# Reading a nanobody interface through its mutants

The target is a cysteine proteinase inhibitor from the grasses (Poaceae).

Target sequence: MAEAAHGGGLRGRGVLLGGVQDAPAGRENDLETIELARFAVAEHNAKANALLEFEKLVKVRQQVVAGCMHYFTIEVKEGGAKKLYEAKVWEKAWENFKQLQEFKPAA

Starting nanobody, numbered sequentially along its chain: QVQLVESGGGSVQAGGSLRLSCAASGYTDSILVMGWFRQAPGKEREGVAALNLVEDSIYYADSVKGRFTVSLDNAKNTVYLQMNSLKPEDTALYYCAAQILEIYSPNTIDPRMYWGQGTQVTVSA

Computed backbone of the complex, before any changes:
């Protein structure tokens, strides 16, 4: 569907971009975004009875859904070794809602 | 640049009504969600109501359901919060907020939050 230029009222053309895209550079240092990544590690530890230690948010991608779907690459310590994990977190700001959807080792 | 301008705050007795307005301007891409947060002294900021323009749906916090109504004047780029049956616990600084999709390039997007300056609502017993 062709999208008209944005310039009308609040109910302009609906969003056509449903794919996963990179977040702007520097998002990995954003404190609120880092707290979501910490939540992902903590939630995984609780569910999997694991002992991962959050080290660093390495990469952020985003998807526009009902809210925002975050795709994080997170550096953790596991048994003293640094490892990369990928996490998928669904956030809805007004509802104070966040939910870990997926957490797995990177490649 | 994006601007959100709130109005309509003030003082009212318990049981009274107020209508807040928030006019949006300066955006070049899609507004995804627009609505209201509030923060009372010593408390965390909380979402109050939101109009989701992608899903065409409305969210209300449990504490305000049945008393507050959010609505849209699309021609004026304005969202309203009608607050009825006000209680002292509704006293707070009310912020308009909008989630606006910013497109940086074909491969980089940001559903970014923008905030108004806030308007005070005070409800006396």

Every structure and effect reported here is computed rather than measured.

## Mutant 1

Q: Binder Tyr27 grazes target Gly8, Gly9 and Leu10, and binder Ala98 grazes target Trp94. Are Y27R and A98G predicted to sacrifice binding strength?

A: Yes, predicted strength is sacrificed. No reliable binding arrangement emerges, which such faint contacts do not explain. The starting nanobody remains the best design so far.

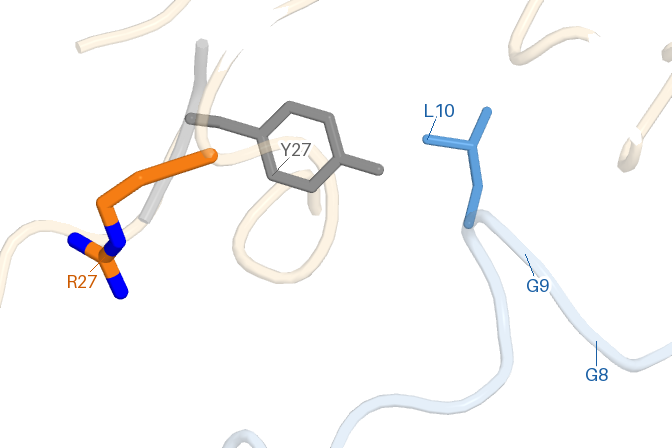
Y27R beside target Gly8, Gly9 and Leu10, with the old side chain gray, the new one orange and target residues blue. Here and below, any dashes link polar atoms that lie close in one sampled model; the text follows the consensus of the predictions, so the two can differ.

## Mutant 2

Q: Binder Asn107 makes a backbone hydrogen bond with target Asp22, while binder Asp110 rests on target Pro24 and forms a salt bridge with target Arg27. Is N107S with D110L positive, negative or null for predicted affinity?

A: Negative, most likely, so neither is kept. The new contacts are uncertain, but leucine cannot form a salt bridge, which may contribute.

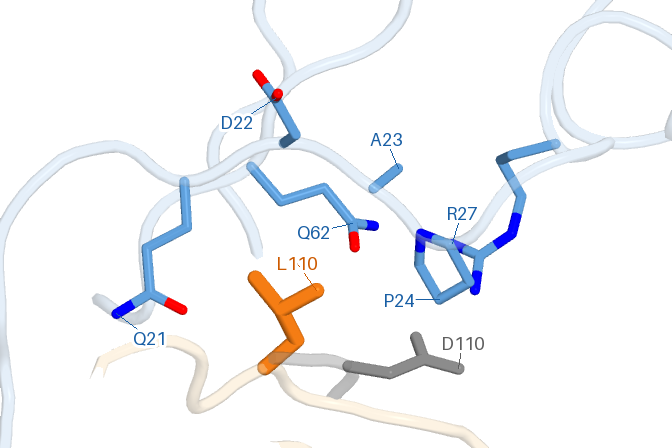
D110L near target Pro24 and Arg27.

## Mutant 3

Q: Binder Tyr27 skims target Gly8 to Leu10, and binder Tyr104 lies against target Pro24. Judge the Y27P and Y104I mutant: does predicted binding drop?

A: Yes, it drops, and both are discarded. The complex is poorly defined. Proline may distort CDR1, or isoleucine may cover the target's proline less well than a flat aromatic ring.

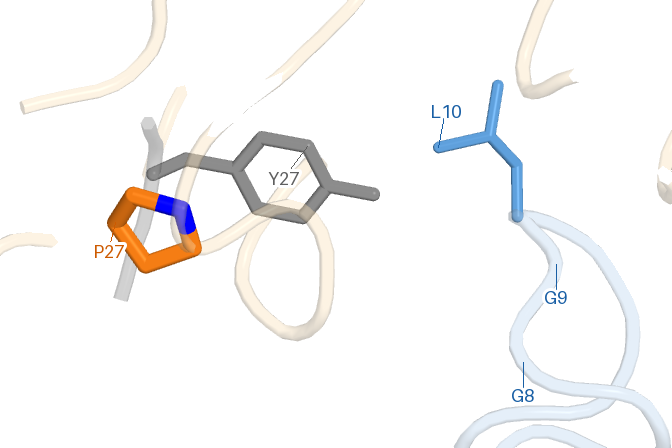
Y27P beside target Gly8, Gly9 and Leu10.

## Mutant 4

Q: Binder Asp29 brushes target His6, and binder Thr108 sits against target Pro24. Can you tell whether D29R with T108D improves or worsens modelled binding?

A: The pair worsens it and is dropped. No dependable placement is found. One possibility is that a charged aspartate suits the target's nonpolar proline ring poorly.

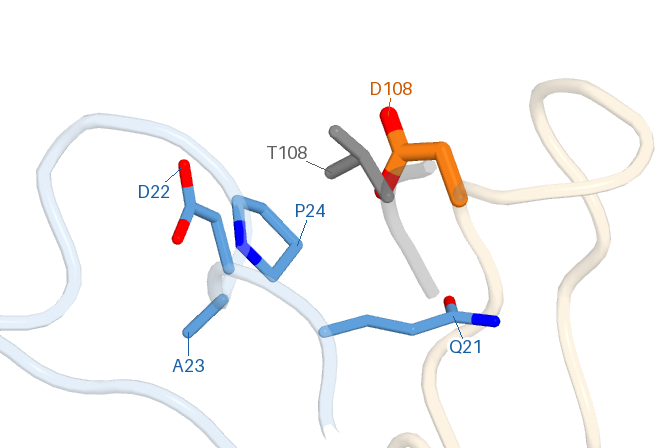
T108D beside target Gln21 to Pro24.

## Mutant 5

Q: Binder Asp56 forms a salt bridge with target Arg11, and binder Asn107 pairs its backbone with that of target Asp22. What binding outcome is expected of D56Q and N107S, relative to the best design so far?

A: Likely impaired, so neither is retained. The geometry is unresolved, though removing the charge that pairs with the target's arginine is a plausible cost.

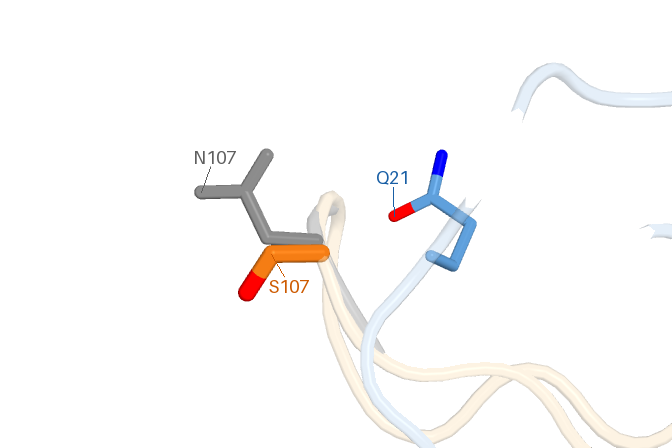
N107S near target Gln21.

## Mutant 6

Q: Binder Tyr59 leans on target Trp94 and Glu95, and binder Asn107 shares a backbone hydrogen bond with target Asp22. Assume Y59F and N107D are introduced. Is binding predicted to drop?

A: Yes, it is predicted to drop, and both are set aside. No clear complex results. The missing hydroxyl could matter, as could an added negative charge near target Asp22.

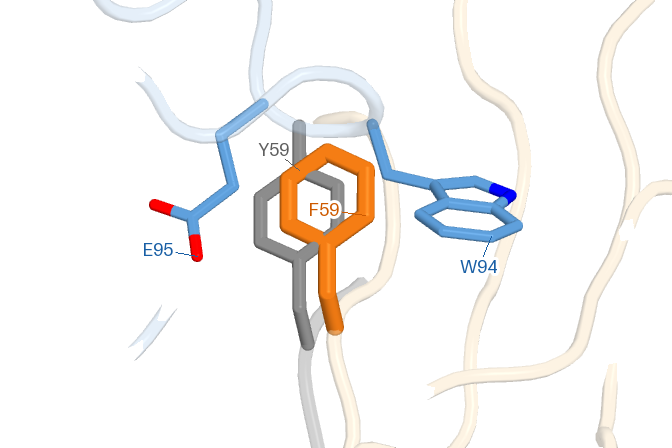
Y59F beside target Trp94 and Glu95.

## Mutant 7

Q: In the binder's CDR3, Leu101 grazes target Val15 and Val64, Ile109 contacts target Gln21 and Asp22, and Pro111 nestles against target Gln62, Val64 and Cys68. Do L101F, I109W and P111E sacrifice predicted binding strength?

A: Yes, modelled strength falls, and none is kept. The binder cannot be placed reliably. Glutamate may be costly to bury against a partly nonpolar patch, or the larger rings may crowd the loop.

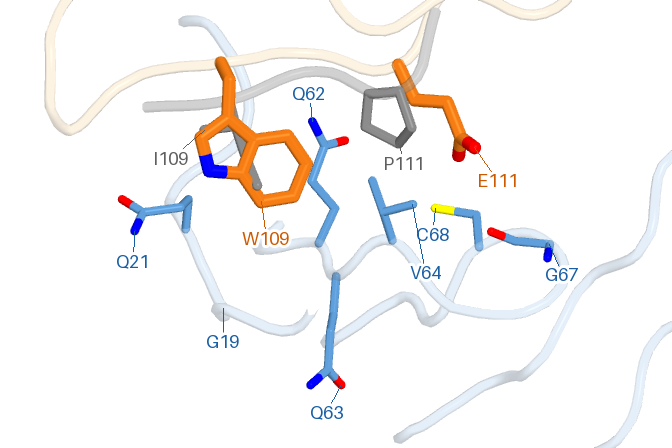
I109W and P111E near target Gln21, Gln62, Val64 and Cys68.

## Mutant 8

Q: Binder Leu51 just reaches target Arg11, and binder Tyr59 rests against target Trp94 and Glu95. How would you rate L51A with Y59E for predicted affinity: positive, negative or null?

A: Negative, most likely, and the pair is discarded. Its contacts are unclear, but glutamate removes a ring beside the target's tryptophan and may repel target Glu95.

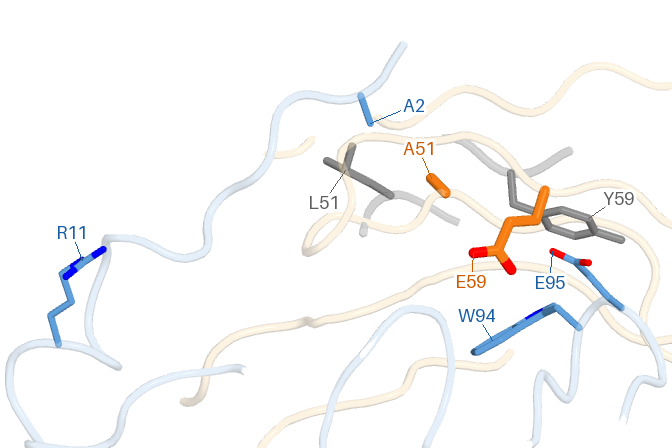
Y59E and L51A with target Arg11, Trp94 and Glu95.

## Mutant 9

Q: Binder Glu55 lies against target Ala66, while binder Gly35 and Pro106 brush target Trp94 and Gln21, respectively. Judge G35M, E55P and P106Y together: does predicted binding drop?

A: Yes, it drops, and none is retained. No trustworthy arrangement appears. Each substitution adds or removes a glycine or proline, so altered backbone shape is a possible cause.

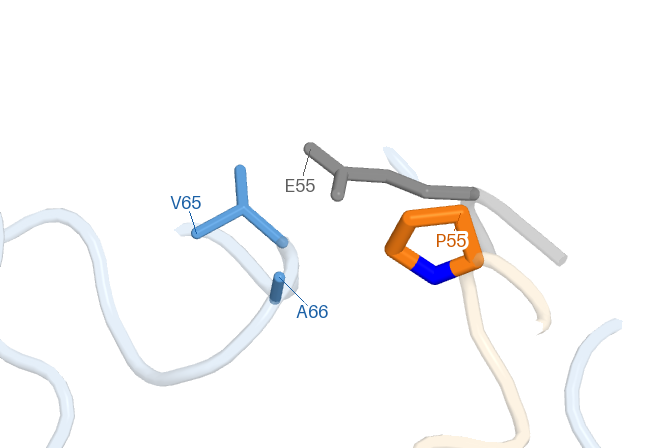
E55P beside target Val65 and Ala66.

## Mutant 10

Q: Binder Ser30 skims target His6, Arg13 and Val15, binder Gln99 grazes target Gly67 and Trp94, and binder Pro111 sits against target Gln62, Val64 and Cys68. Can you tell whether S30G, Q99E and P111I improve or worsen predicted binding?

A: They improve it greatly, and all three enter the best design so far. Binder Ile111 keeps proline's packing partners and adds backbone hydrogen bonds to target Arg27 and Gln62. Binder Gly30 and Glu99 make only light contacts.

Elsewhere, binder Arg112 gains a salt bridge with target Asp30 and binder Ile103 meets target Val15, while some framework contacts with target Leu10 and Arg11 disappear. Isoleucine stays nonpolar yet supplies the backbone NH that proline lacks, which may seat CDR3 better, although its contribution is not isolated.

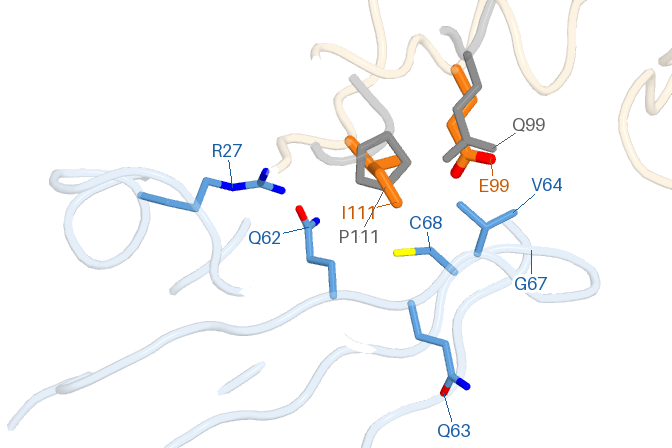
P111I and Q99E near target Arg27, Gln62, Val64 and Cys68.

## Mutant 11

Q: Binder Tyr27 now rests on target Leu10, while binder Asp29 has a backbone hydrogen bond with target Gly12 and a salt bridge with target Arg13. What binding outcome is expected of Y27F and D29S?

A: Likely comparable to the best design so far, which stays unchanged. Binder Phe27 only brushes target His6, binder Ser29 has no stable partner, and binder Ile103 leaves target Val15. The lost contacts appear dispensable.

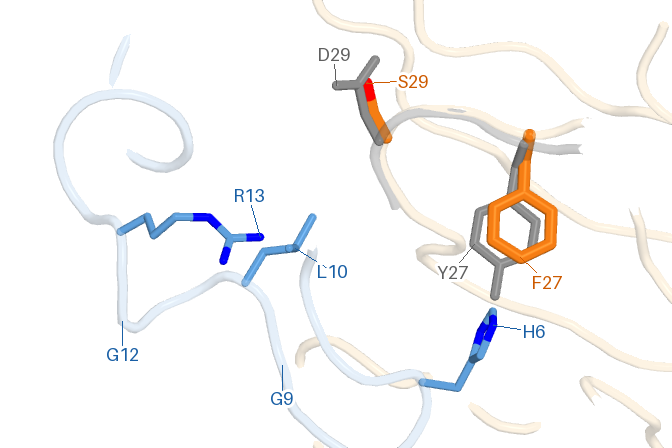
Y27F and D29S near target His6, Leu10, Gly12 and Arg13.

## Mutant 12

Q: Binder Gly30 grazes target Gly12. Binder Asp110, lying on target Pro24, pairs with target Arg27, and binder Arg112, close to that same arginine, pairs with target Asp30. Assume G30S, D110E and R112V are introduced. Is binding predicted to drop?

A: Yes, it is predicted to drop sharply, so none is kept. Binder Glu110 preserves its salt bridge, but binder Val112 makes no lasting contact and binder Met113 leaves target Ala93. Losing the bridge to target Asp30 may outweigh any relief from separating two arginines.

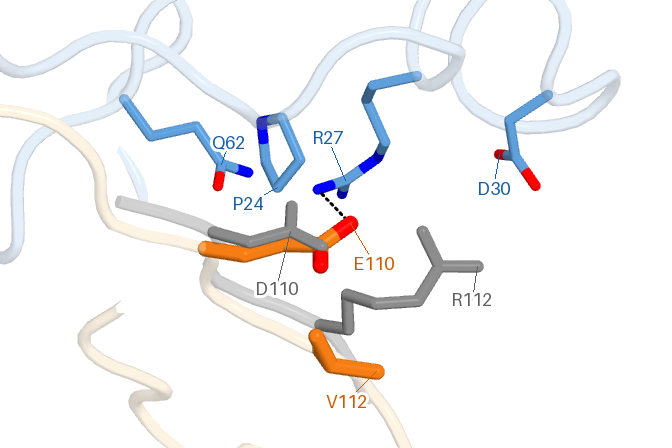
D110E and R112V with target Pro24, Arg27 and Asp30.

## Mutant 13

Q: Binder Asn107 still bonds to the backbone of target Asp22, and binder Asp110 still engages target Pro24 and Arg27. With binder Ile111 now present, do N107S and D110L sacrifice predicted binding strength?

A: Yes, much predicted strength is sacrificed, and the pair is again dropped. Binder Ser107 keeps the backbone bond, whereas binder Leu110 touches target Pro24 and Arg27 without a salt bridge. Binder Ile111 loses its bond to target Arg27, Arg112 its bridge to target Asp30, and Met113 its contact with target Ala93, though binder Val54 gains target Leu17. The acidic side chain may help position this whole stretch of CDR3.

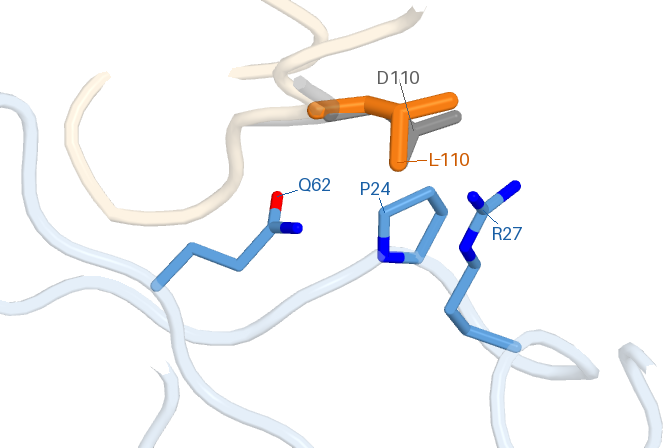
D110L beside target Pro24, Arg27 and Gln62.

## Mutant 14

Q: Binder Met34 lightly touches target Trp94, and binder Glu102 has no consistent target partner. Is M34W with E102N positive, negative or null for predicted affinity?

A: Positive, most likely, and both join the best design so far. Binder Trp34 only grazes target Arg11 and Trp94, and binder Asn102 remains unengaged. The nanobody shifts, bringing its Leu51 onto target Leu10 and its Leu72 and Asn74 onto target Arg11, while its Ile103 leaves target Val15. The benefit may be indirect, arising from this repositioning.

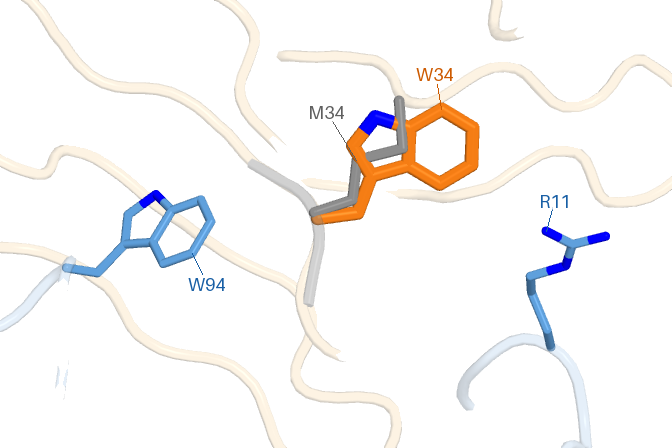
M34W near target Arg11 and Trp94, with the old binder overlaid on the new pose.

## Mutant 15

Q: Binder Ser57 and Ile58 skim target Leu10, and binder Thr108 lies on target Pro24. Judge the S57Y, I58Y and T108R mutant: does predicted binding drop?

A: Yes, it drops steeply, and all three are discarded. Binder Tyr57 brushes target Ala2 and Glu95, Tyr58 meets target Ala5, and Arg108 still reaches target Pro24. However, binder Leu51, Val54 and Leu72 lose target Leu10, Val64 and Arg11, respectively. The added bulk may disturb neighboring packing.

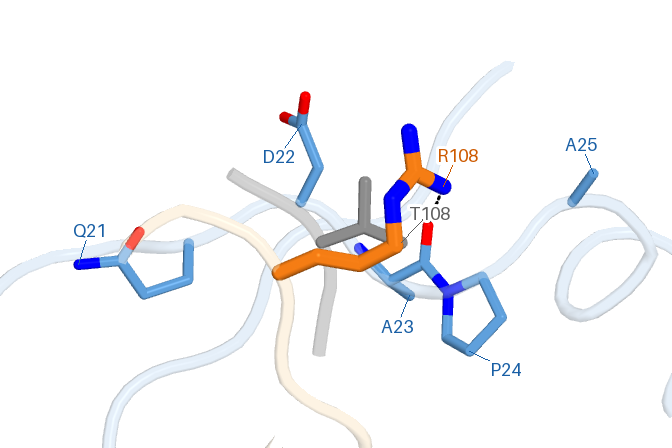
T108R beside target Gln21 to Ala25.

## Mutant 16

Q: In the binder's CDR2, Leu51 presses against target Leu10 and Asn52 grazes it. Can you tell whether L51Y with N52S improves or worsens predicted binding?

A: The pair improves it and joins the best design so far. Neither new residue holds a steady target contact. The nanobody shifts again, and its Leu72 and Asn74 leave target Arg11. These contacts do not explain the gain.

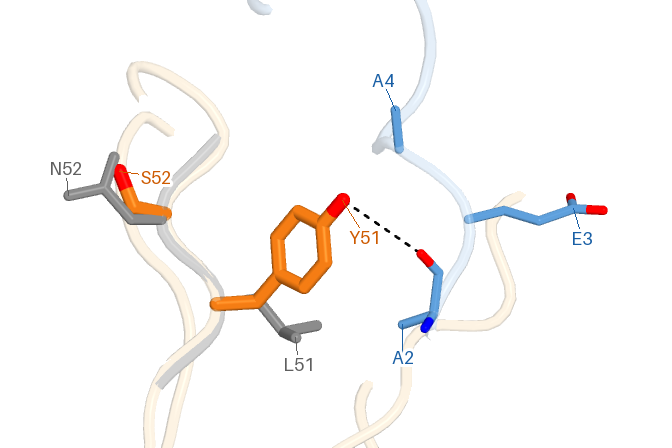
L51Y and N52S with target Ala2, Glu3 and Ala4, the old binder overlaid on the new pose.

## Mutant 17

Q: Binder Asp29 now rests on target Gly8 and Gly9. Binder Ile111 fits against target Gln62, Val64 and Cys68, with backbone bonds to target Arg27 and Gln62. What binding outcome is expected of D29Y and I111Q?

A: Likely severely impaired relative to the best design so far, so neither is kept. No convincing complex emerges. Like glutamate earlier, glutamine may be too polar for position 111, though the new tyrosine could also contribute.

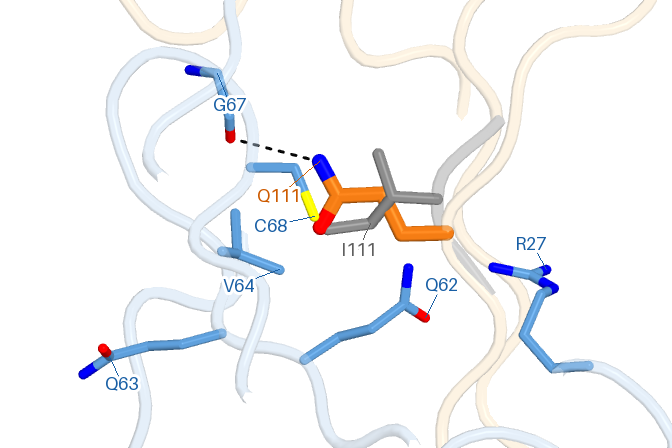
I111Q near target Arg27, Gln62, Val64 and Cys68.

## What the predictions favor

The overall best design is mutant 16, carrying S30G, M34W, L51Y, N52S, Q99E, E102N and P111I. Its interface is confidently modelled, and its predicted binding is far better than the start's.

Final sequence: QVQLVESGGGSVQAGGSLRLSCAASGYTDGILVWGWFRQAPGKEREGVAAYSLVEDSIYYADSVKGRFTVSLDNAKNTVYLQMNSLKPEDTALYYCAAEILNIYSPNTIDIRMYWGQGTQVTVSA

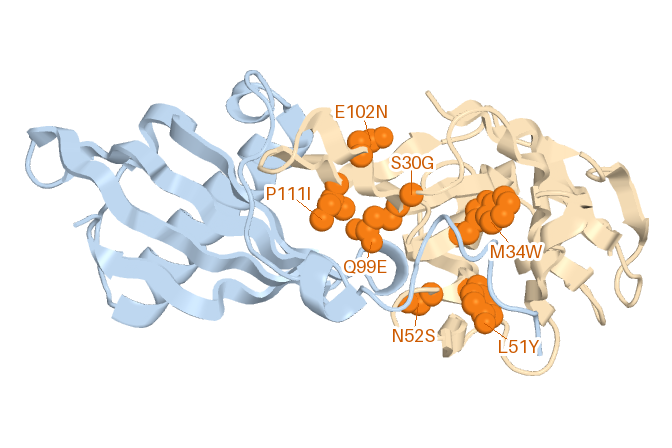
The whole final complex, with the target pale blue, the binder pale orange and side chains that differ from the start as orange spheres.

Because substitutions come in groups, preferences at single positions are inferences. In the binder's CDR3, the predictions favor aspartate at 110 facing target Arg27, nonpolar isoleucine at 111 against target Gln62, Val64 and Cys68, and arginine at 112 facing target Asp30. Binder Tyr104 and the small, neutral Thr108 cover target Pro24, while the backbone at binder positions 107 and 109 bonds to target Asp22.

Target Trp94 is surrounded by largely nonpolar binder residues, including Val33, Phe37, Tyr59 and Met113. Contacts with the target's N-terminal stretch vary between designs and appear more negotiable.

The predictions argue against removing either CDR3 salt bridge, placing a polar side chain at binder position 111, putting a charge at 108, or replacing binder Tyr59.